The landmark of this site is a tyrosine next to the C terminus of the target, a type 1 fimbrial protein from an unclassified Stenotrophomonas. It ends a strand that lay alongside the first strand of a 67-residue minibinder.

Target: MIAPSPQDTLKPMKIRASLTLPALLCTGLAFPCAATPLEITGEVTASTCLVNDSNGPIHIDLGRTSLSRINSLTRRDDTAFAITVSCPGSTGAQQIGLQLTGPADPVTGAIALDGPSSATRIGVAILTGQGEKLRMDEQPITLVNVPAGGQRRLDFFAALVPLGDGATAGSVRARAELTLIYR

Starting binder: DERQRNIPGGFVQDIHDPALDATLRIRFHSDGTITARLRVKGRPPVDLRVTQLSPNRFRVRIRRVRQ

The predicted pose of the binder on its target:
Amino acid sequence: MIAPSPQDTLKPMKIRASLTLPALLCTGLAFPCAATPLEITGEVTASTCLVNDSNGPIHIDLGRTSLSRINSLTRRDDTAFAITVSCPGSTGAQQIGLQLTGPADPVTGAIALDGPSSATRIGVAILTGQGEKLRMDEQPITLVNVPAGGQRRLDFFAALVPLGDGATAGSVRARAELTLIYR
Amino acid sequence: DERQRNIPGGFVQDIHDPALDATLRIRFHSDGTITARLRVKGRPPVDLRVTQLSPNRFRVRIRRVRQ
């Protein structure tokens, strides 16, 4: 009876505790791993920011305007719009690139109208909140510093501009692509 | 005269990993579908499966064949 016991008790218990953990791991490996040569699947979770609290398109209604106002160099009707970048769940401030791309008029850099448009020689200029005209043919990037768990609003203007002489009235539709660039 | 302007026609998220010189591009198509493509310098691009977990979180799955 001697508590000498199976010395095995101490050795096997320590070794078995360690070895049964590896043996349980081997048994676990035998359960899933011995079943087949497997296609191993890994996954990565990416956290992104939102634009205007969505992943969807931004729609800007330019309203109605006249050819005389579009052709006037001394006054135009700018439509204000905003892009708000929010990064919920971020743990630190981050700098995001906002890149606008689209078909551009090579002289003015304004966005060319979509094919369903009936107006001619009219484009859509995009301006920064400071009034700087963005050239869409240069694929401009605006840097946005978004605070941790917060958001940042950028203000822009859209304006109908002539693309030379002979603009004609009609419907206007233009499209651009917005890309958020993470570094 | 009617005037309407849409930005964007498509929406893209570009996530760059400078250590690998790689870019994960997640594209939101106008039909509501979401695609992902990985570009790593010196390798052909790879289309990946993407699952949207929440408005701003995505699971991108990489398939790996055991060697």

All structures, and every verdict on whether a mutation helped, hurt or preserved binding, came from computation rather than experiment. Mutations always refer to the binder, and the starting design was the first lead.

## Step 1: positions 2 and 9

With Glu2 to Val and Gly9 to Leu, predicted binding was about as strong as in the current lead. Glu2 had rested against target Ser171, while Gly9 only grazed target Arg175 and Ala176. The variant could not be placed reliably, so its contacts were unknown, and the lead stayed.

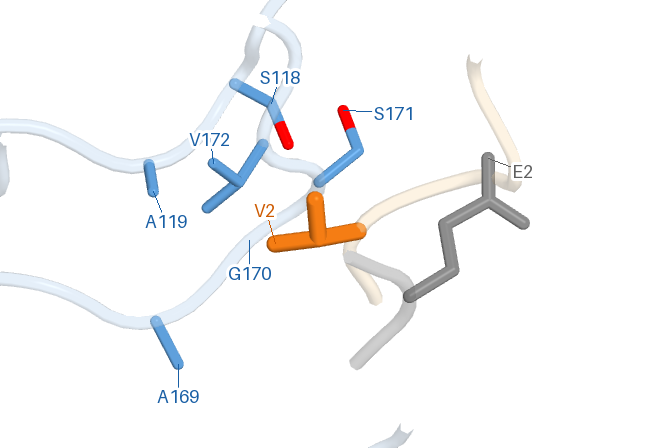
Glu2 to Val near target Gly170 and Ser171, overlaid on the earlier pose, with the old side chain gray, the new one orange and target residues blue. Dashes in these pictures mark polar contacts in a single prediction; some don't hold up in repeat predictions, and the text doesn't count them.

## Step 2: positions 6, 9 and 55

The variant combining Asn6 to Lys, Gly9 to Leu and Pro55 to Asn was a worse predicted binder than the current lead. Asn6 had touched target His59, and Pro55 target Leu50. With no dependable model of the complex, the cause remained open.

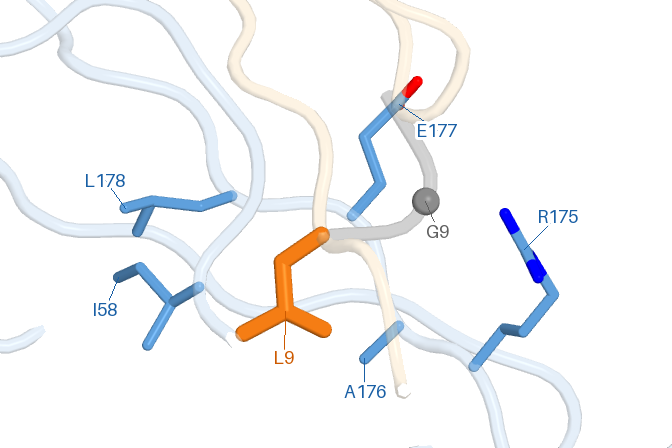
Gly9 to Leu near target Ile58 and Ala176, overlaid on the earlier pose.

## Step 3: position 14

After Asp14 to Thr, the binder showed a computed loss in affinity. Asp14 had lain against target Thr179 and Ile181, its backbone paired with target Leu180 and Tyr182. Threonine normally suits strands, and the uncertain pose offered no explanation.

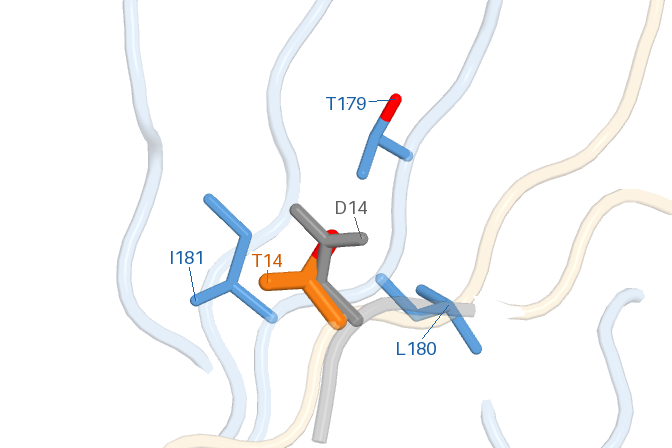
Asp14 to Thr beside target Thr179 and Ile181, overlaid on the earlier pose.

## Step 4: positions 1 and 3

For Asp1 to Lys with Arg3 to Glu, the interface was predicted to bind worse. Both loop residues had only skimmed the target near Gly170. The charge reversals may have mattered, but no trustworthy pose emerged.

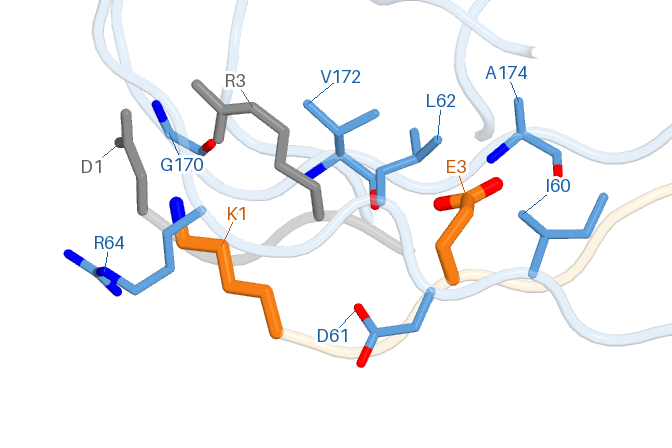
Asp1 to Lys and Arg3 to Glu near target Arg64 and Gly170, overlaid on the earlier pose.

## Step 5: positions 3 and 13

The form carrying Arg3 to Glu and Gln13 to Leu was predicted to perform worse than the current lead. Gln13 had hydrogen-bonded to target Tyr182 and the backbone of target Cys49. Leucine's side chain can do neither, though the unresolved pose and second mutation left that explanation tentative.

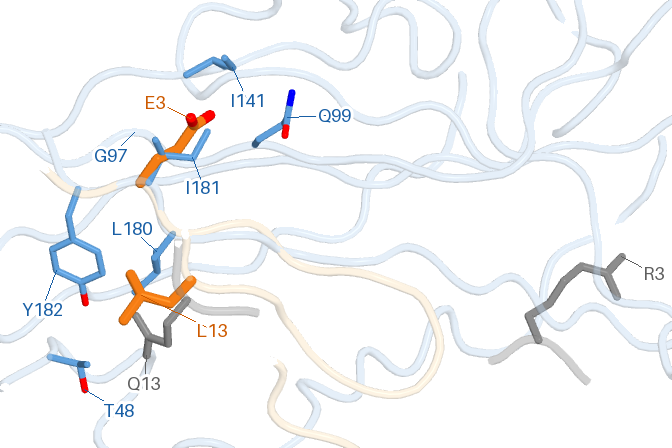
Arg3 to Glu and Gln13 to Leu, overlaid on the earlier pose, with target Thr48, Leu180 and Tyr182.

## Step 6: position 58

In the Phe58 to Ile variant, modelled binding was weaker. Phe58, in the binder's fifth strand, had paired with the backbone of target Ala46 and leaned on target Thr48. Isoleucine may cover that surface less well, but its placement was uncertain.

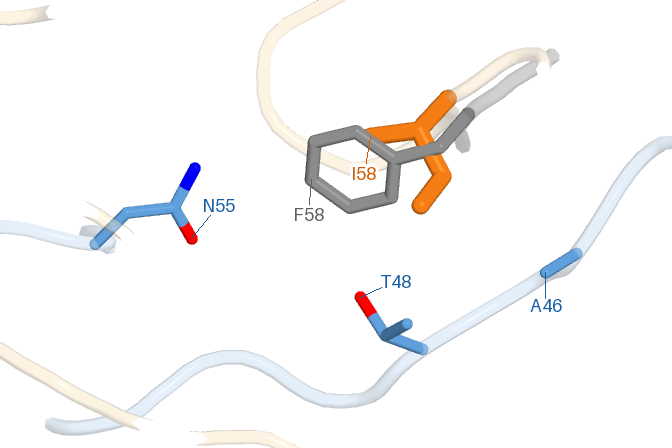
Phe58 to Ile near target Ala46 and Thr48, overlaid on the earlier pose.

## Step 7: positions 27, 28 and 56

Arg27 to Glu, Phe28 to Leu and Asn56 to Phe made a worse predicted binder. Arg27 had formed a salt bridge with target Glu177, Phe28 had touched target Asn55, and Asn56 had hydrogen-bonded to target Thr48 and Pro88. Charge repulsion or lost hydrogen bonds were plausible causes, with no reliable structure to check.

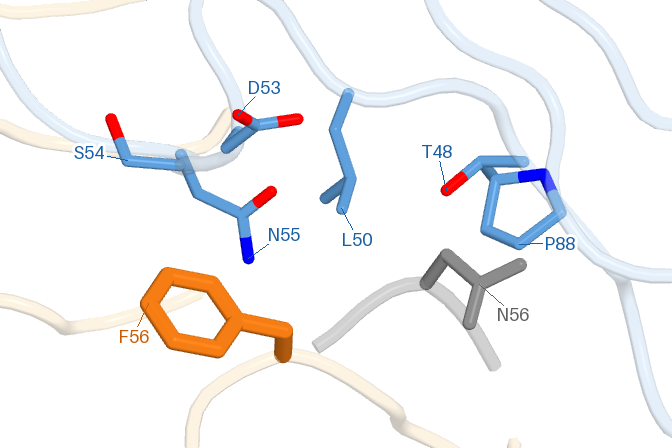
Asn56 to Phe near target Thr48, Leu50 and Pro88, overlaid on the earlier pose.

## Step 8: position 64

After Arg64 to Leu, predicted affinity fell. Arg64 had paired with target Ile40 through its backbone, which leucine could also do. Neither that contact nor the variant's doubtful pose explained the loss.

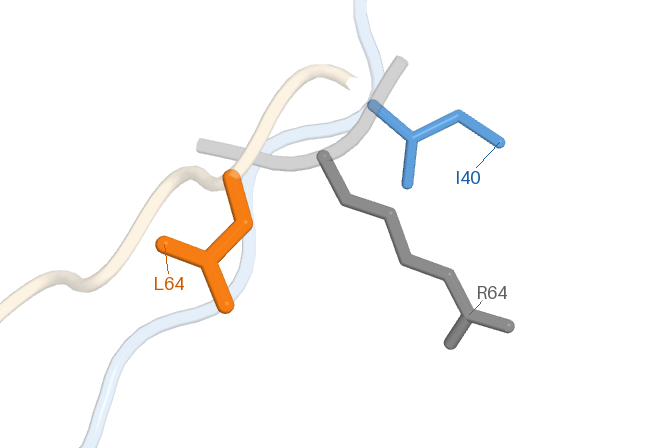
Arg64 to Leu beside target Ile40, overlaid on the earlier pose.

## Step 9: positions 28 and 58

With Phe28 to Gln and Phe58 to Glu, the interface was expected to bind worse. The rings had contacted target Asn55 and Thr48, respectively. The new pose was unreliable, but a second loss on replacing Phe58 suggested its ring was useful.

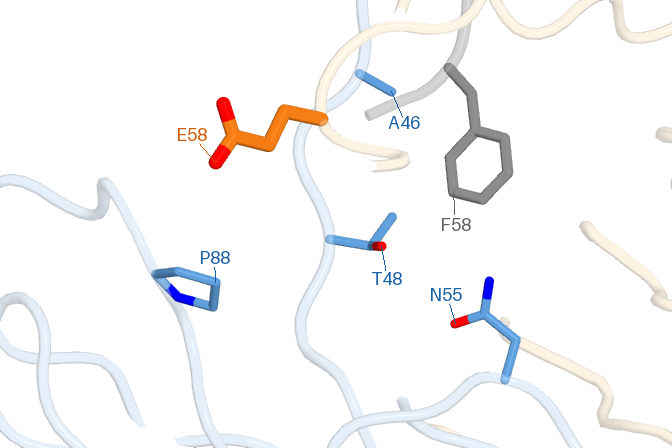
Phe58 to Glu near target Ala46 and Thr48, overlaid on the earlier pose.

## Step 10: positions 6, 8 and 11

The form with Asn6 to Glu, Pro8 to Leu and Phe11 to Gln was predicted to perform better, and became the current lead. Glu6 hydrogen-bonded to target His59 and paired with the backbone of target Val172 and Ala174. Pro8 had hardly reached the target, whereas Leu8 lay against its His59 and Arg173 and paired with its Ala174 and Ala176. Gln11 gave up the ring's contact with target Leu178 and Leu180 but hydrogen-bonded to the backbone of target Gly56.

Proline lacks the backbone NH needed for regular strand pairing, so removing it may have let the strand zip in. This fits how fimbrial subunits typically accept a partner's strand, although no mutation here was tested alone.

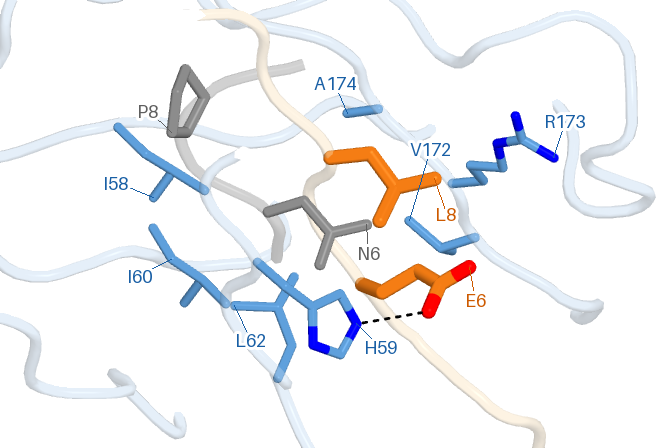
Pro8 to Leu and Asn6 to Glu near target His59, Arg173 and Ala174, with the old binder overlaid on the new pose.

## Step 11: positions 7, 12 and 61

With Ile7 to Val, Val12 to Leu and Arg61 to Lys, predicted binding was weaker than in the current lead. Val7 kept target Ile60, Val124 and Ala174 but no longer reached target Leu62. Contacts at positions 12 and 61 were unchanged, so an underfilled pocket was a possible cause.

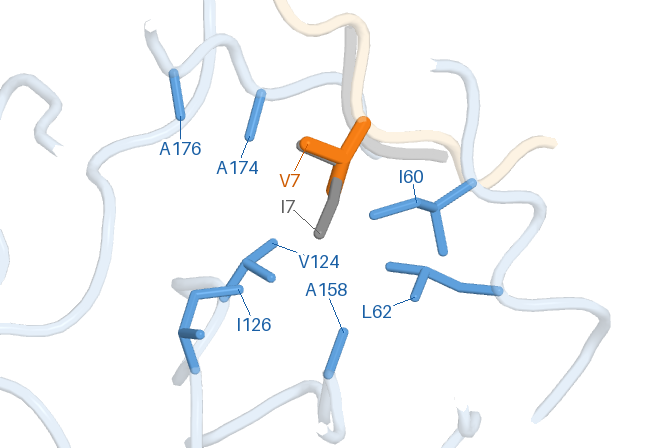
Ile7 to Val among target Ile60, Leu62, Val124 and Ala174.

## Step 12: position 9

Gly9 to Met gave a far better predicted binder and was carried forward. Glycine had offered only backbone pairing with target Ile58. Methionine kept this and extended among target Ile58, Phe81, Leu100, Ala176 and Leu178, apparently filling a vacant hydrophobic pocket.

Leucine had brought no gain here in steps 1 and 2, but it came with other mutations and with Pro8 still present. The pocket may need a well-seated strand, or methionine's flexible, unbranched chain.

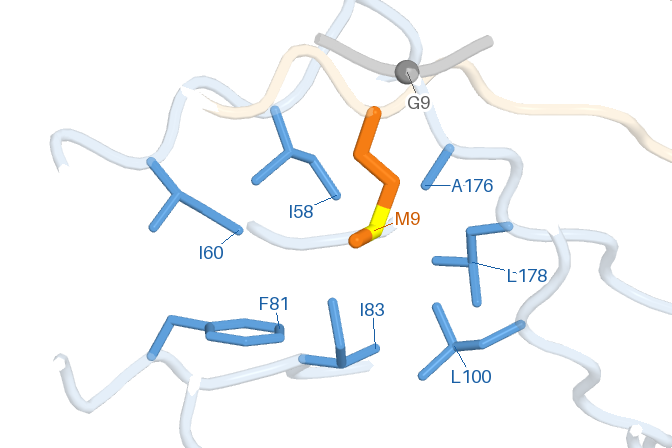
Gly9 to Met among target Ile58, Phe81, Leu100 and Leu178.

## Step 13: positions 13 and 28

After Gln13 to His and Phe28 to His, the binder showed a predicted gain in affinity, and both were kept. His13 preserved glutamine's hydrogen bond to target Tyr182 and its contact with target Thr48 and Leu180. His28 still touched target Asn55, adding a hydrogen bond to its backbone and contact with target Gly56. Histidine's polar ring plausibly suited both spots, though their contributions were not separated.

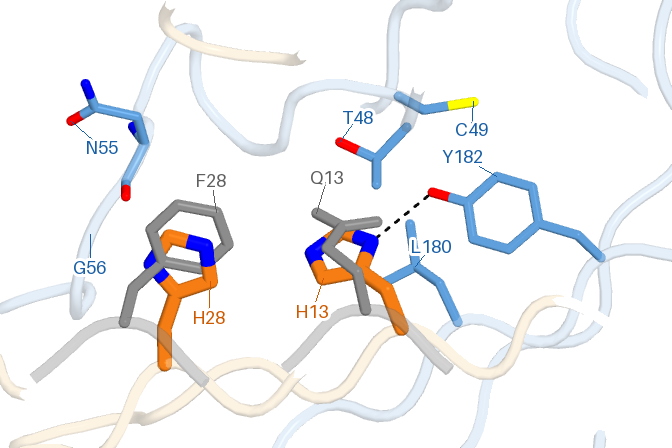
Gln13 to His and Phe28 to His near target Asn55, Gly56 and Tyr182.

## Step 14: positions 6, 13 and 64

For Glu6 to Lys, His13 to Phe and Arg64 to Ser, the modelled interface bound worse than the current lead's. Lys6 kept the backbone pairing but lost glutamate's hydrogen bond to target His59 and salt bridge with target Arg173. Phe13 could not hydrogen-bond to target Tyr182, while Ser64 settled against target Glu39. The lost polar contacts likely outweighed that addition.

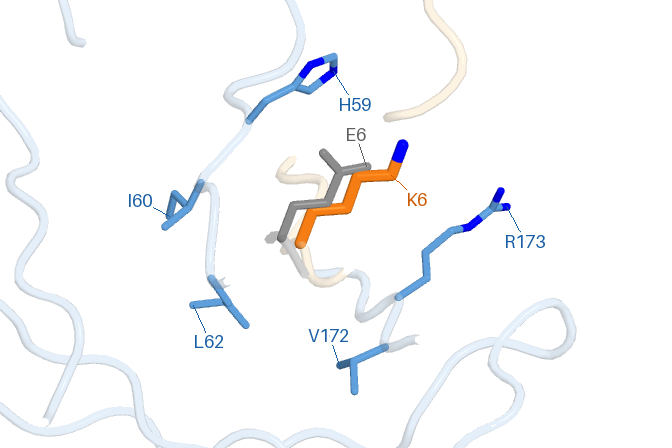
Glu6 to Lys near target His59 and Arg173.

## Step 15: positions 6, 23 and 61

The form with Glu6 to Asp, Thr23 to Ser and Arg61 to His was predicted to perform worse. Asp6 retained glutamate's interactions, and position 23 had no steady target contact either way. His61 lost arginine's salt bridge with target Glu43, a possible cause, although binder Arg57 picked one up. Binder Asn56 also lost backbone pairing with target Thr48.

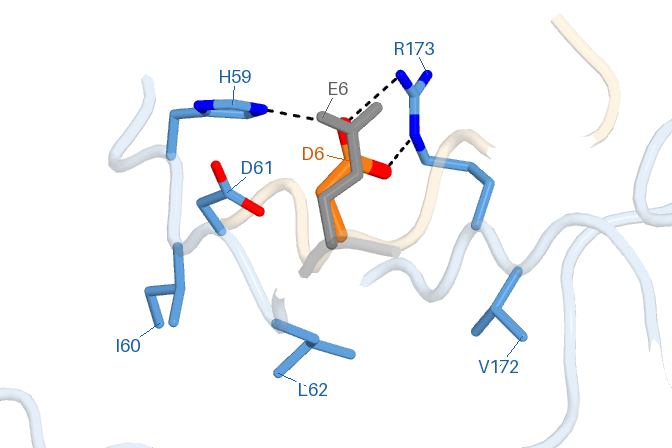
Glu6 to Asp near target His59 and Arg173.

## Step 16: positions 11, 13 and 52

With Gln11 to Arg, His13 to Phe and Gln52 to Arg, predicted binding was far weaker. Arg11 hydrogen-bonded to the target backbone from Ser54 to Gly56 but lost contact with target Ile58. Phe13 again lacked the bond to target Tyr182, and Arg52 drew away from target Asn55. These changes did not clearly explain so large a drop.

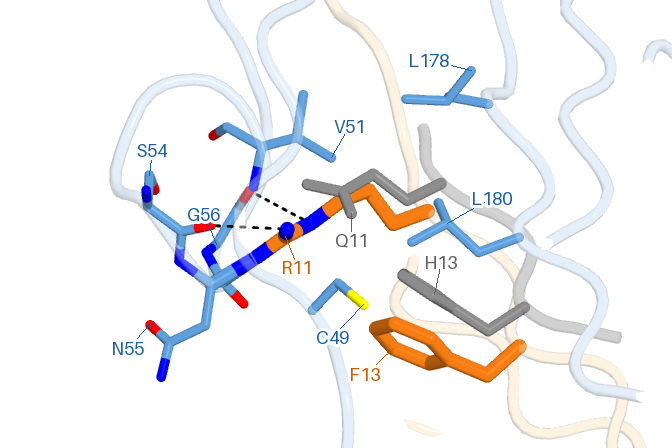
Gln11 to Arg and His13 to Phe near target Val51, Asn55 and Leu180.

## What this target wants

The best design came from step 13, with a confidently modelled interface and far better predicted binding than the start. It carried Glu6, Leu8, Met9, Gln11, His13 and His28.

Final binder: DERQREILMGQVHDIHDPALDATLRIRHHSDGTITARLRVKGRPPVDLRVTQLSPNRFRVRIRRVRQ

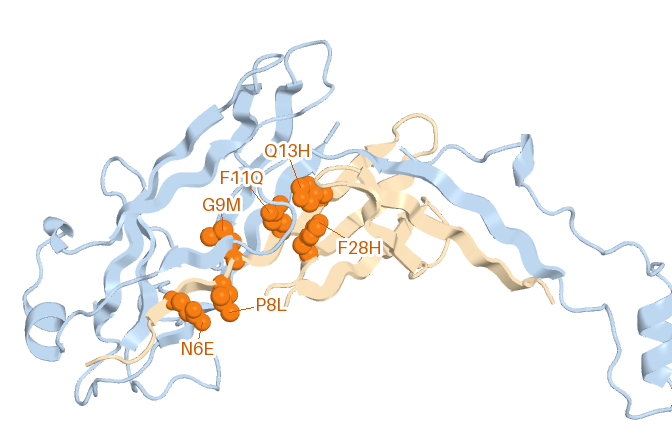
The final complex, with the target pale blue, the binder pale orange and side chains that differ from the start as orange spheres.

The predictions favor a continuous binder strand paired with the target from Val172 to Tyr182 on one side and from Ile58 to Leu62 on the other. Its hydrophobic anchors were Ile7 and Met9, the latter being the clearest single gain. Around them, the models favor an acid at binder position 6 facing target His59 and Arg173, a hydrogen-bonding side chain at 13 for target Tyr182, and a polar ring at 28 by target Asn55. The fifth strand paired along target Gly42 to Ala46, where Phe58 and Arg61 seemed worth keeping.

The predictions argue against threonine at binder position 14, leucine at 64 and a glycine that leaves the pocket at 9 empty. They also disfavor proline at 8, lysine at 6, a smaller residue at 7 and purely hydrophobic side chains at 13, though that evidence came from combined mutations.